# Mutating a minibinder against interferon lambda-1

The binder covers a mostly helical face of interferon lambda-1, an antiviral cytokine. Exposed leucine and phenylalanine side chains lie among charged residues on this surface, beside a tryptophan-bearing loop and an arginine-rich stretch.

Target sequence: MGRFQSLSPRELDAFKKAKDALEESLSTKNWSCASRPFPRIRDLRHLQVWERPVALEAELDLTLKVLEALTDSSLGTVLDQPLRTLHLIRWELQACVRARPTAGPRPRGRLQHWLHRLQEASKKESQGCLEASVTFNLFRLLTQDLKWVASGHLRA

Starting binder, 87 residues: QSFFSFSFLFRLAEESGDERYLRILDRFARRFGLSIDADDEDLLRVLFRAASSDDLSSDEEEDFDEFWEVWLDQMWEHFFLSNRRRQ

Here is the predicted structure of the unmutated complex.
């Protein structure tokens, strides 16, 4: 529950250092995306409260996949603490997902669409595109998206 | 240059002609008694303070969403156009 509400100063500093390193790495590359992988907030607003942790888990899975692929590079050291924090958040999120009954009420079309879009981006977009996408979205995920999920979950 | 520096956020607002996210950030900073300057630590502190607050009004919740929506759209436009020119 603490991970849904705030990061410690140490955790925040570690994310800031990771952000700086990722931004520097991206500035030396030519990258392009066919589309923007992460959903806009306006597109997420239509999800039901019980769908929110599933959507966030999918964003986090892509984020972790991309960042973990960078651990074999010069970025590995700066990513150690961020990855530990993100794994703890995912563990807490997975507990929320398992605590829900199977499928919620119908319909699931918008959720299925976003899950599919994230999966396709993970397969089809270049590594540079995925790295940029994760870097731009990271602090929205850690703030707005976590708050959005936590507010719904806490009421349950 | 950090994506969360005041100079970068200000430059994006000038390029787009849309400064809504700057006004939103200023409103949150005033609410929490924080100053905003070119140091990106202060900007992120404001955002994380807002994220950890459980007493935001409905208007403040909408402001927080709008900050991220507008700013990320501006970042994507800025970087997407820049990379296309790099042919």
């Amino acid at each position: 529950m603490g991970r849904f509400q705030s990061l410690s100063p140490r955790e925040l500093d570690a994310f800031k250092k990771a952000k700086d390193a990722l931004e520097e790495s991206l500035s030396t590359k030519n990258w392009s995306c066919a589309s923007r992988p992460f959903p806009r907030i306006r597109d997420l607003r239509h999800l039901q409260v019980w769908e929110r942790p599933v959507a966030l888990e999918a964003e986090l899975d892509l984020t972790l996949k991309v960042l973990e692929a960078l651990t074999d590079s010069s970025l590995g050291t700066v990513l150690d603490q961020p990855l530990r924090t993100l794994h703890l958040i995912r563990w807490e999120l997975q507990a929320c997902v398992r605590a829900r009954p199977t499928a919620g009420p119908r319909p699931r079309g918008r959720l299925q669409h976003w899950l599919h879009r994230l999966q396709e981006a993970s397969k089809k977009e270049s590594q540079g595109c995925l790295e940029a996408s994760v870097t731009f979205n990271l602090f929205r995920l850690l703030t707005q998206d976590l708050k959005w999920v936590a507010s719904g979950h806490l009421r349950a | 240059q950090s994506f969360f520096s005041f100079s970068f956020l200000f430059r994006l607002a000038e390029e787009s002609g849309d400064e809504r996210y700057l006004r939103i950030l200023d409103r949150f900073a005033r609410r929490f008694g924080l100053s905003i300057d070119a140091d990106d630590e202060d900007l992120l502190r404001v955002l994380f303070r807002a994220a950890s607050s459980d007493d935001l009004s409905s208007d403040e919740e909408e402001d927080f969403d709008e900050f991220w929506e507008v700013w990320l759209d501006q970042m994507w436009e800025h970087f997407f156009l820049s990379n296309r020119r790099r042919q």

Every structure and binding effect described here is calculated, not measured. All mutations are in the binder, and each mutant is compared with its parent, the best design up to that point.

## E66D

E66D is computed to be favorable. Glu66, in binder helix 4, has no steady target contact, whereas Asp66 forms a salt bridge with target Arg42. The shorter side chain probably holds the same negative charge in a more useful place. This mutant becomes the parent.

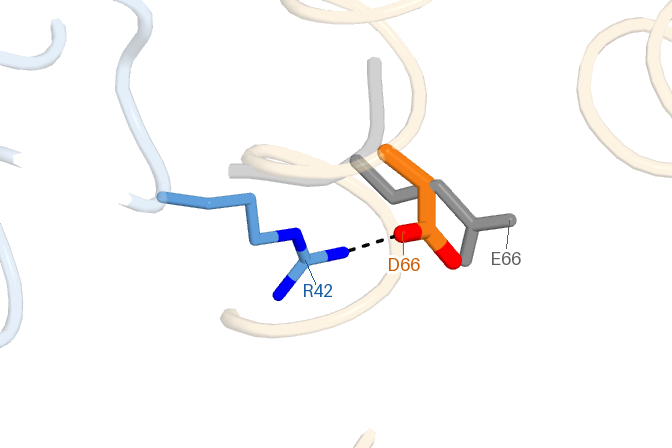
E66D beside target Arg42, with the old side chain gray, the new one orange and target residues blue. The close-ups each come from a single predicted structure, whose polar contacts are dashed; some don't hold up in repeat predictions, and the text doesn't count them.

## R11E

The charge reversal R11E is computed to be unfavorable. Neither arginine nor glutamate at this helix 1 position touches the target steadily, so direct contacts do not explain the result. The parent keeps Arg11.

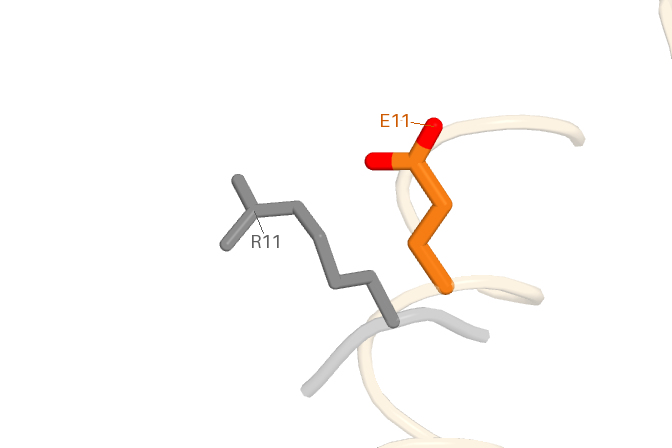
R11E, with no target residue close enough to draw.

## W76Y

W76Y, in helix 4, is also computed to be unfavorable. Trp76 rests against target Cys33, Ser35 and Arg36. Tyr76 instead meets Arg36, Pro37 and Phe136, and hydrogen-bonds to Ser133. Elsewhere, binder Ser2 and Phe4 lose touch with target Glu23. A new hydrogen bond does not guarantee a net gain, and the parent is unchanged.

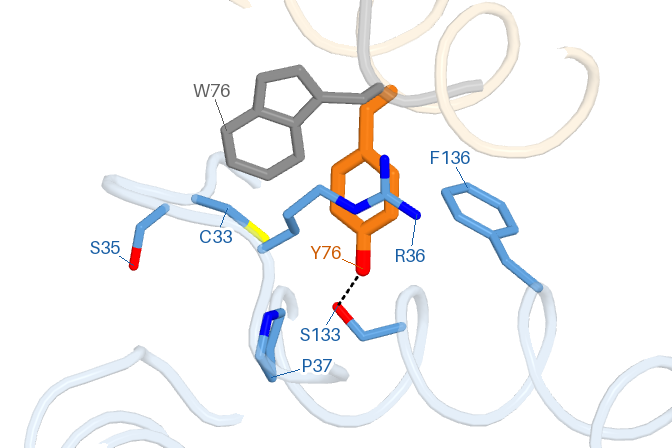
W76Y among target Cys33, Ser35, Arg36, Pro37, Ser133 and Phe136.

## A51W, D65W, D66E and W68D

Together, A51W, D65W, D66E and W68D are computed to be strongly unfavorable. In helix 3, Trp51 extends alanine's contact with target Thr143 to Gln5, Leu7, Leu146 and Lys147. However, Trp65 gives up the salt bridge to target Arg45, and Glu66 the one to Arg42. Asp68 pairs with target Arg140 but loses tryptophan's contact with Phe139. These losses may outweigh the added packing, though no single mutation can be blamed. None is kept.

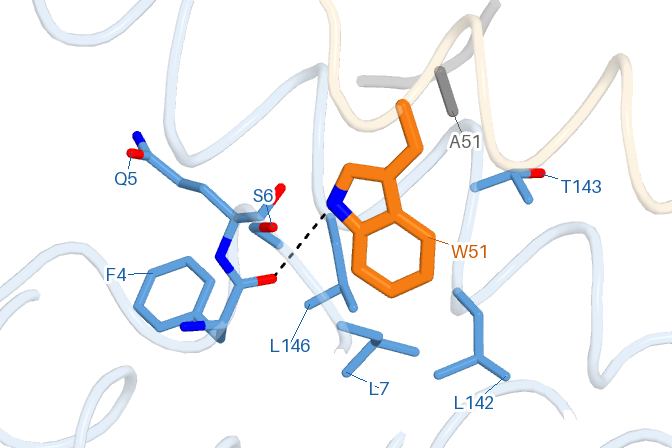
A51W near target Gln5, Leu7, Thr143 and Leu146.

## N83R

N83R is computed to be roughly neutral. Both side chains lie against target Trp31 from the far end of helix 4, and the added charge finds no salt bridge. The parent retains Asn83.

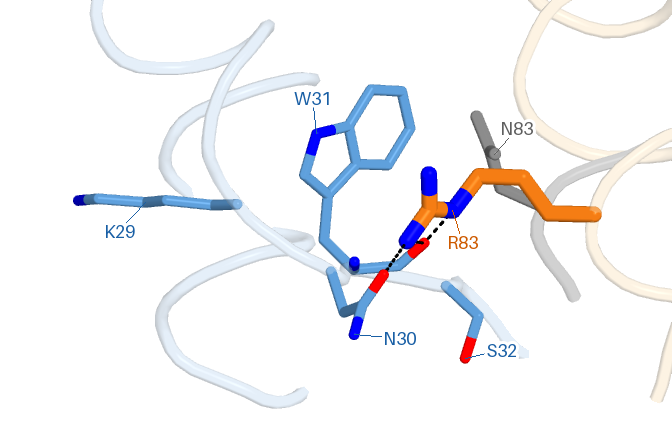
N83R beside target Lys29, Asn30, Trp31 and Ser32.

## E41R

For E41R, the computed effect is negligible. Glu41 of binder helix 3 only grazes target Lys16, and Arg41 has no steady partner, which may be why either charge is tolerated. The parent stands.

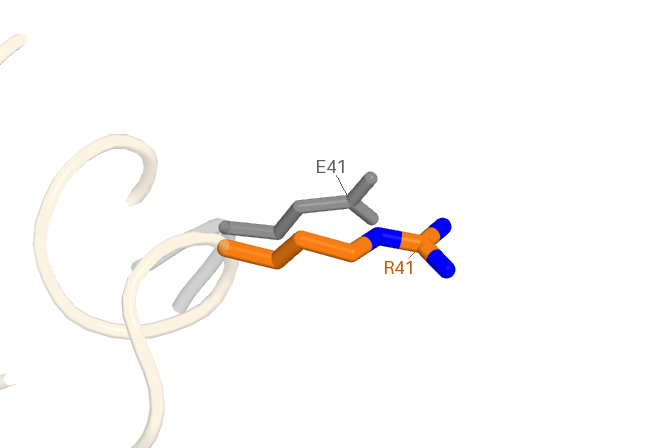
E41R, with no target residue within drawing range.

## F3L, W71Y, W76Y and N83R

The combination of F3L, W71Y, W76Y and N83R is computed to be favorable. In the binder's N-terminal loop, Leu3 still touches target Glu23 but gives up phenylalanine's backbone hydrogen bond to it and its contact with Phe136. In helix 4, Trp71 hydrogen-bonds to the backbone of target Phe136, whereas Tyr71 packs against that residue and hydrogen-bonds to Lys19. Tyr76 contacts target Trp31, Cys33, Arg36 and Phe136 and bonds to Ser133, while Arg83 moves to Asn30. Binder Glu61 also gains a salt bridge with target Arg45.

Alone, W76Y is unfavorable and N83R neutral, so the gain presumably involves position 3, position 71 or cooperation within the set. Both tyrosines may fit better around target Phe136 once the binder's Phe3 is gone. All four mutations enter the parent.

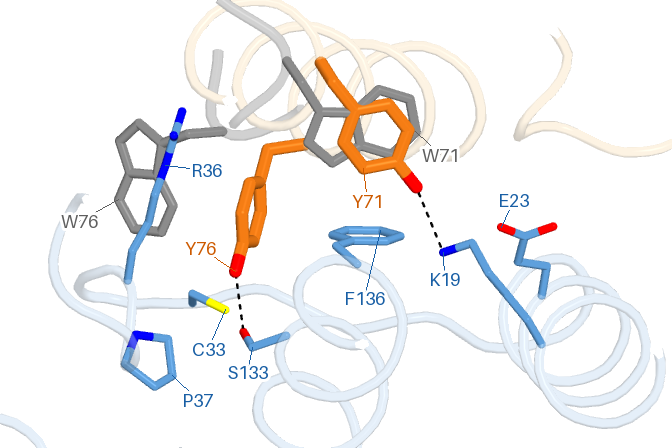
W76Y and W71Y with target Lys19, Glu23, Cys33, Arg36, Ser133 and Phe136.

## D40E

Although chemically conservative, D40E is computed to be highly unfavorable. Asp40 in helix 3 already sits near the like charge of target Asp20. Glu40 keeps that pairing and reaches Lys16, while the salt bridges from binder Glu61 and Asp66 disappear. The longer side chain may disturb how the binder sits, so Asp40 stays.

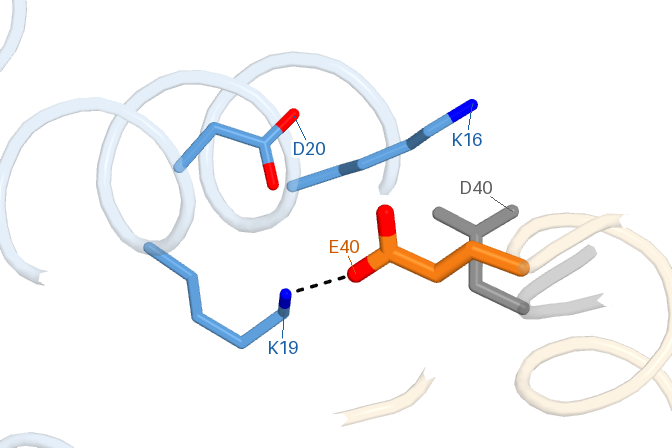
D40E near target Lys16, Lys19 and Asp20.

## D40Y, L47M, F48I and Y71H

The mutant carrying D40Y, L47M, F48I and Y71H is computed to be very unfavorable. Tyr40 removes the repulsion with target Asp20 and lies against Lys16 and Lys19, while Met47, like leucine, only brushes the surface. Phe48, in helix 3, covers target Leu7, Leu12, Phe139, Leu142 and Thr143, but Ile48 reaches only Leu12. His71 loses the bond to target Lys19 and hardly meets Phe136. Uncovering these hydrophobic surfaces is a likely cost, and the set is dropped.

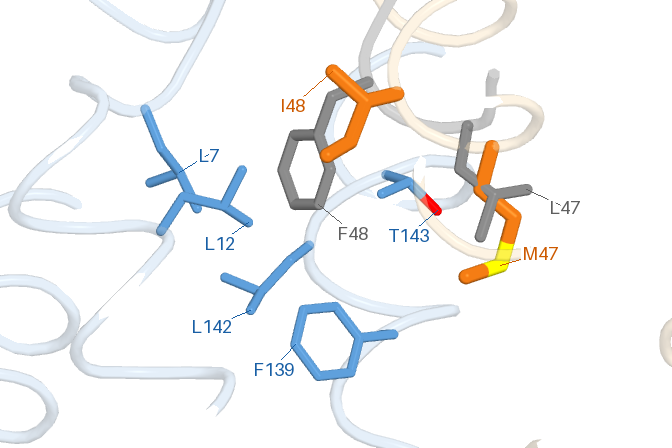
F48I and L47M facing target Leu7, Leu12, Phe139, Leu142 and Thr143.

## L44Y, F48A, E62Q and D65M

As a group, L44Y, F48A, E62Q and D65M are computed to be unfavorable. Tyr44 preserves leucine's contacts with target Lys16 and Phe139 and adds hydrogen bonds to Asp13 and the Leu12 backbone. Ala48 all but vacates the hydrophobic patch, and the uncharged Gln62 and Met65 forfeit salt bridges to target Arg42 and Arg45, respectively. The binder also shifts position. Tyr44 might compensate in part, but its effect is not isolated. The parent remains.

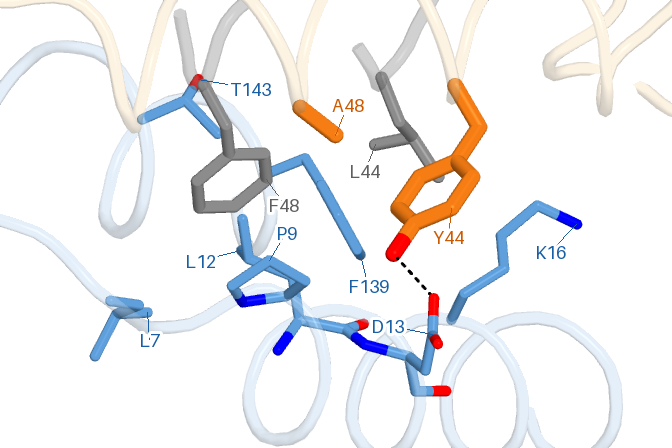
L44Y and F48A near target Leu7, Leu12, Asp13, Lys16 and Phe139.

## F4W, M75I, Y76E and R83S

Introducing F4W, M75I, Y76E and R83S is computed to be sharply unfavorable. Binder Trp4 keeps target Lys19 and Phe139 as partners, Ile75 keeps Phe136, and Ser83 only skims the loop around Asn30. Glu76 gains a salt bridge with target Arg36 but loses Trp31, Cys33 and Ser133. Charge may be a poor substitute for an aromatic ring here, though the other mutations could contribute. None carries forward.

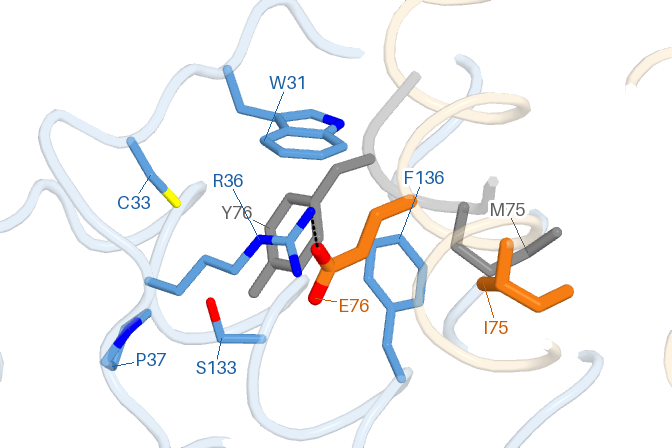
Y76E and M75I with target Trp31, Cys33, Arg36, Ser133 and Phe136.

## L3F, L72N, Y76W and F79Y

L3F, L72N, Y76W and F79Y are computed to be strongly unfavorable in combination. The binder shifts, and Phe3 returns to target Phe136. Asn72 puts a polar amide against that ring in place of leucine. Trp76 loses target Trp31, Ser133 and Phe136. Phe79 spans target Leu26, Ser27, Trp31 and Phe136, but Tyr79 retains only Trp31. Poorer hydrophobic packing by helix 4 is a plausible cause, and the parent is retained.

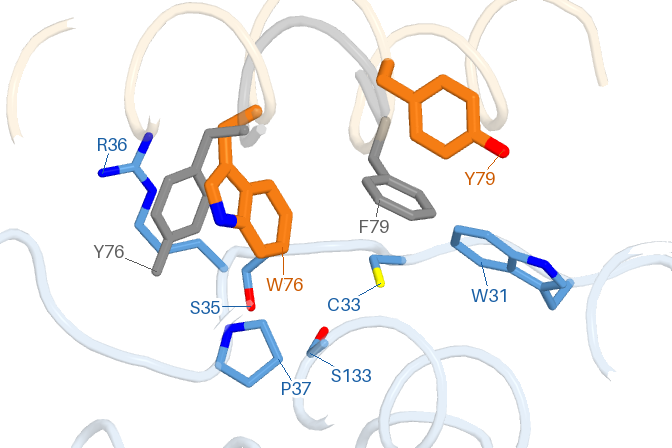
Y76W and F79Y near target Trp31, Cys33, Arg36 and Ser133, with the old binder laid onto the new pose.

## F4L

On its own, F4L is computed to be highly unfavorable. Binder Leu4 touches target Lys19 and Phe139 just as phenylalanine does, but binder Tyr71 loses its contacts with Lys19 and Phe136. The ring at position 4 may help organize this part of the interface. Phe4 stays.

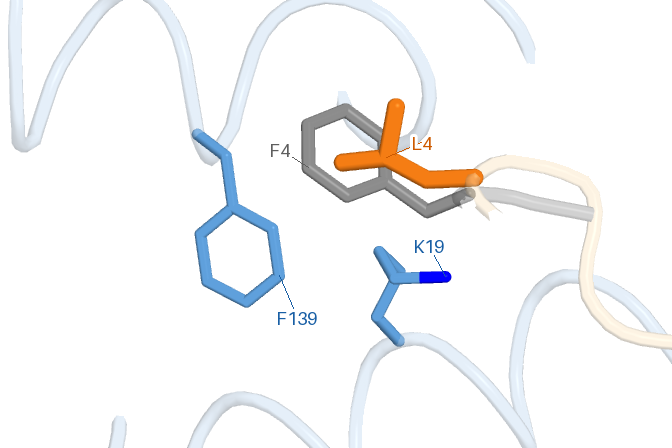
F4L against target Lys19 and Phe139.

## L3F, D66E, Y71W and Y76W

Restoring starting residues through L3F, D66E, Y71W and Y76W is computed to be unfavorable. Phe3 regains target Phe136 and the backbone bond to Glu23. Meanwhile, Glu66 loses target Arg42, and the tryptophans lack the tyrosines' hydrogen bonds to Lys19 and Ser133. This mutant differs from the start only by Arg83, suggesting that Arg83 alone does not account for the parent's advantage. The reversions are discarded.

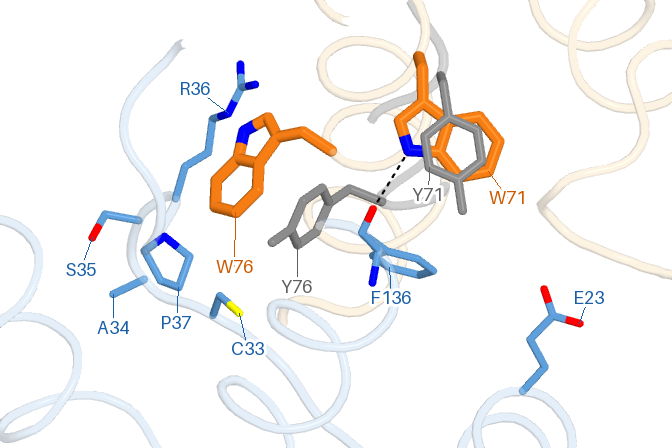
Y76W and Y71W with target Glu23, Cys33, Ser35, Arg36 and Phe136.

## L3Y

The computed effect of L3Y is strongly unfavorable. Beyond leucine's contact with target Glu23, Tyr3 adds a backbone hydrogen bond to it and packs against Phe136. Yet binder Tyr71 loses its bond to target Lys19, and binder Glu61 and Asp66 lose their salt bridges. As with phenylalanine, a ring here may compete with helix 4 for room around Phe136. The parent keeps Leu3.

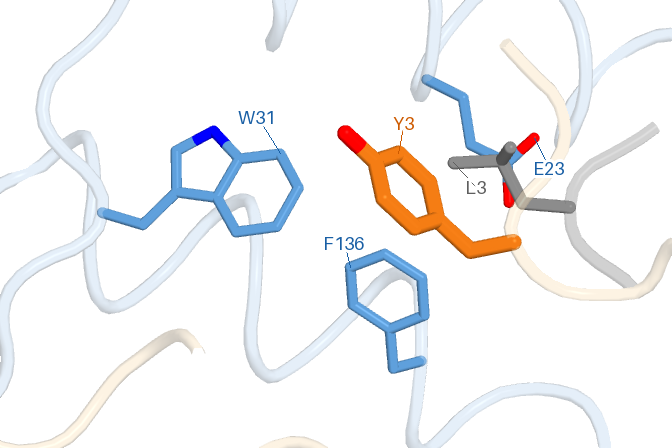
L3Y near target Glu23, Trp31 and Phe136.

## L44N, L47M, F48L and D65E

Combining L44N, L47M, F48L and D65E is computed to be very unfavorable. Glu65 preserves the salt bridge with target Arg45, and Met47 remains marginal. Polar Asn44, however, scarcely reaches target Lys16 and Phe139, and Leu48 retains only Leu12. Weaker packing by helix 3 is the likeliest explanation, and the set is not adopted.

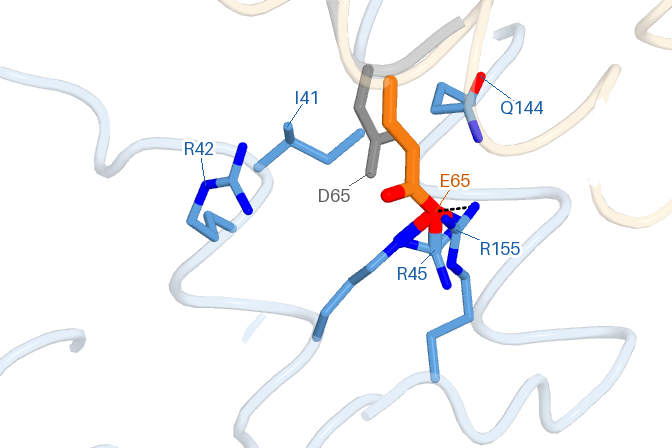
D65E near target Ile41, Arg42, Arg45 and Gln144.

## The resulting design

The best design overall carries F3L, E66D, W71Y, W76Y and N83R. It is computed to be much more favorable than the start, and its interface is predicted with confidence.

Final sequence: QSLFSFSFLFRLAEESGDERYLRILDRFARRFGLSIDADDEDLLRVLFRAASSDDLSSDEEEDFDDFWEVYLDQMYEHFFLSRRRRQ

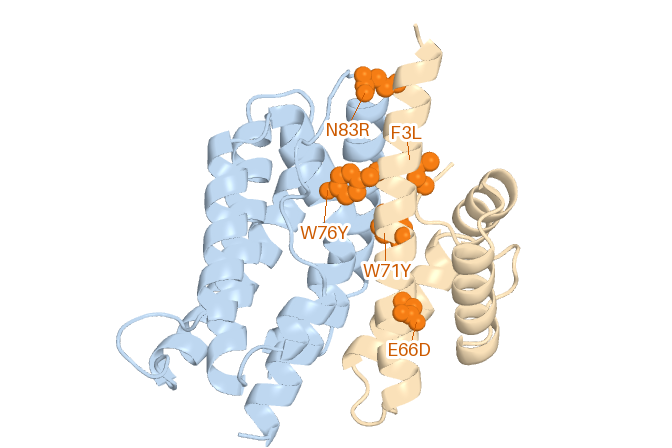
The final complex, with the target pale blue, the binder pale orange and side chains that differ from the start as orange spheres.

## What this target wants from a binder

The predictions favor hydrophobic cover around target Phe139, supplied by binder Phe4, Leu44, Phe48 and Trp68. Shrinking Phe4 to leucine is costly by itself. Every smaller residue tried at position 48 loses most of its patch, although always alongside other mutations.

Around target Phe136 and Trp31, the favored arrangement uses binder Leu72, Met75 and Phe79, with tyrosines at 71 and 76 that both pack and hydrogen-bond. Tyr76 depends on context, appearing in a favorable mutant only together with Leu3, Tyr71 and Arg83.

The target's Arg36, Arg40, Arg42 and Arg45 call for acidic partners, here at binder positions 61, 62, 65, 66, 69 and 73. Aspartate is preferred to glutamate at 66.

The predictions argue against an aromatic ring at binder position 3, glutamate at 11 or 40, and giving up established packing or salt bridges for new contacts elsewhere.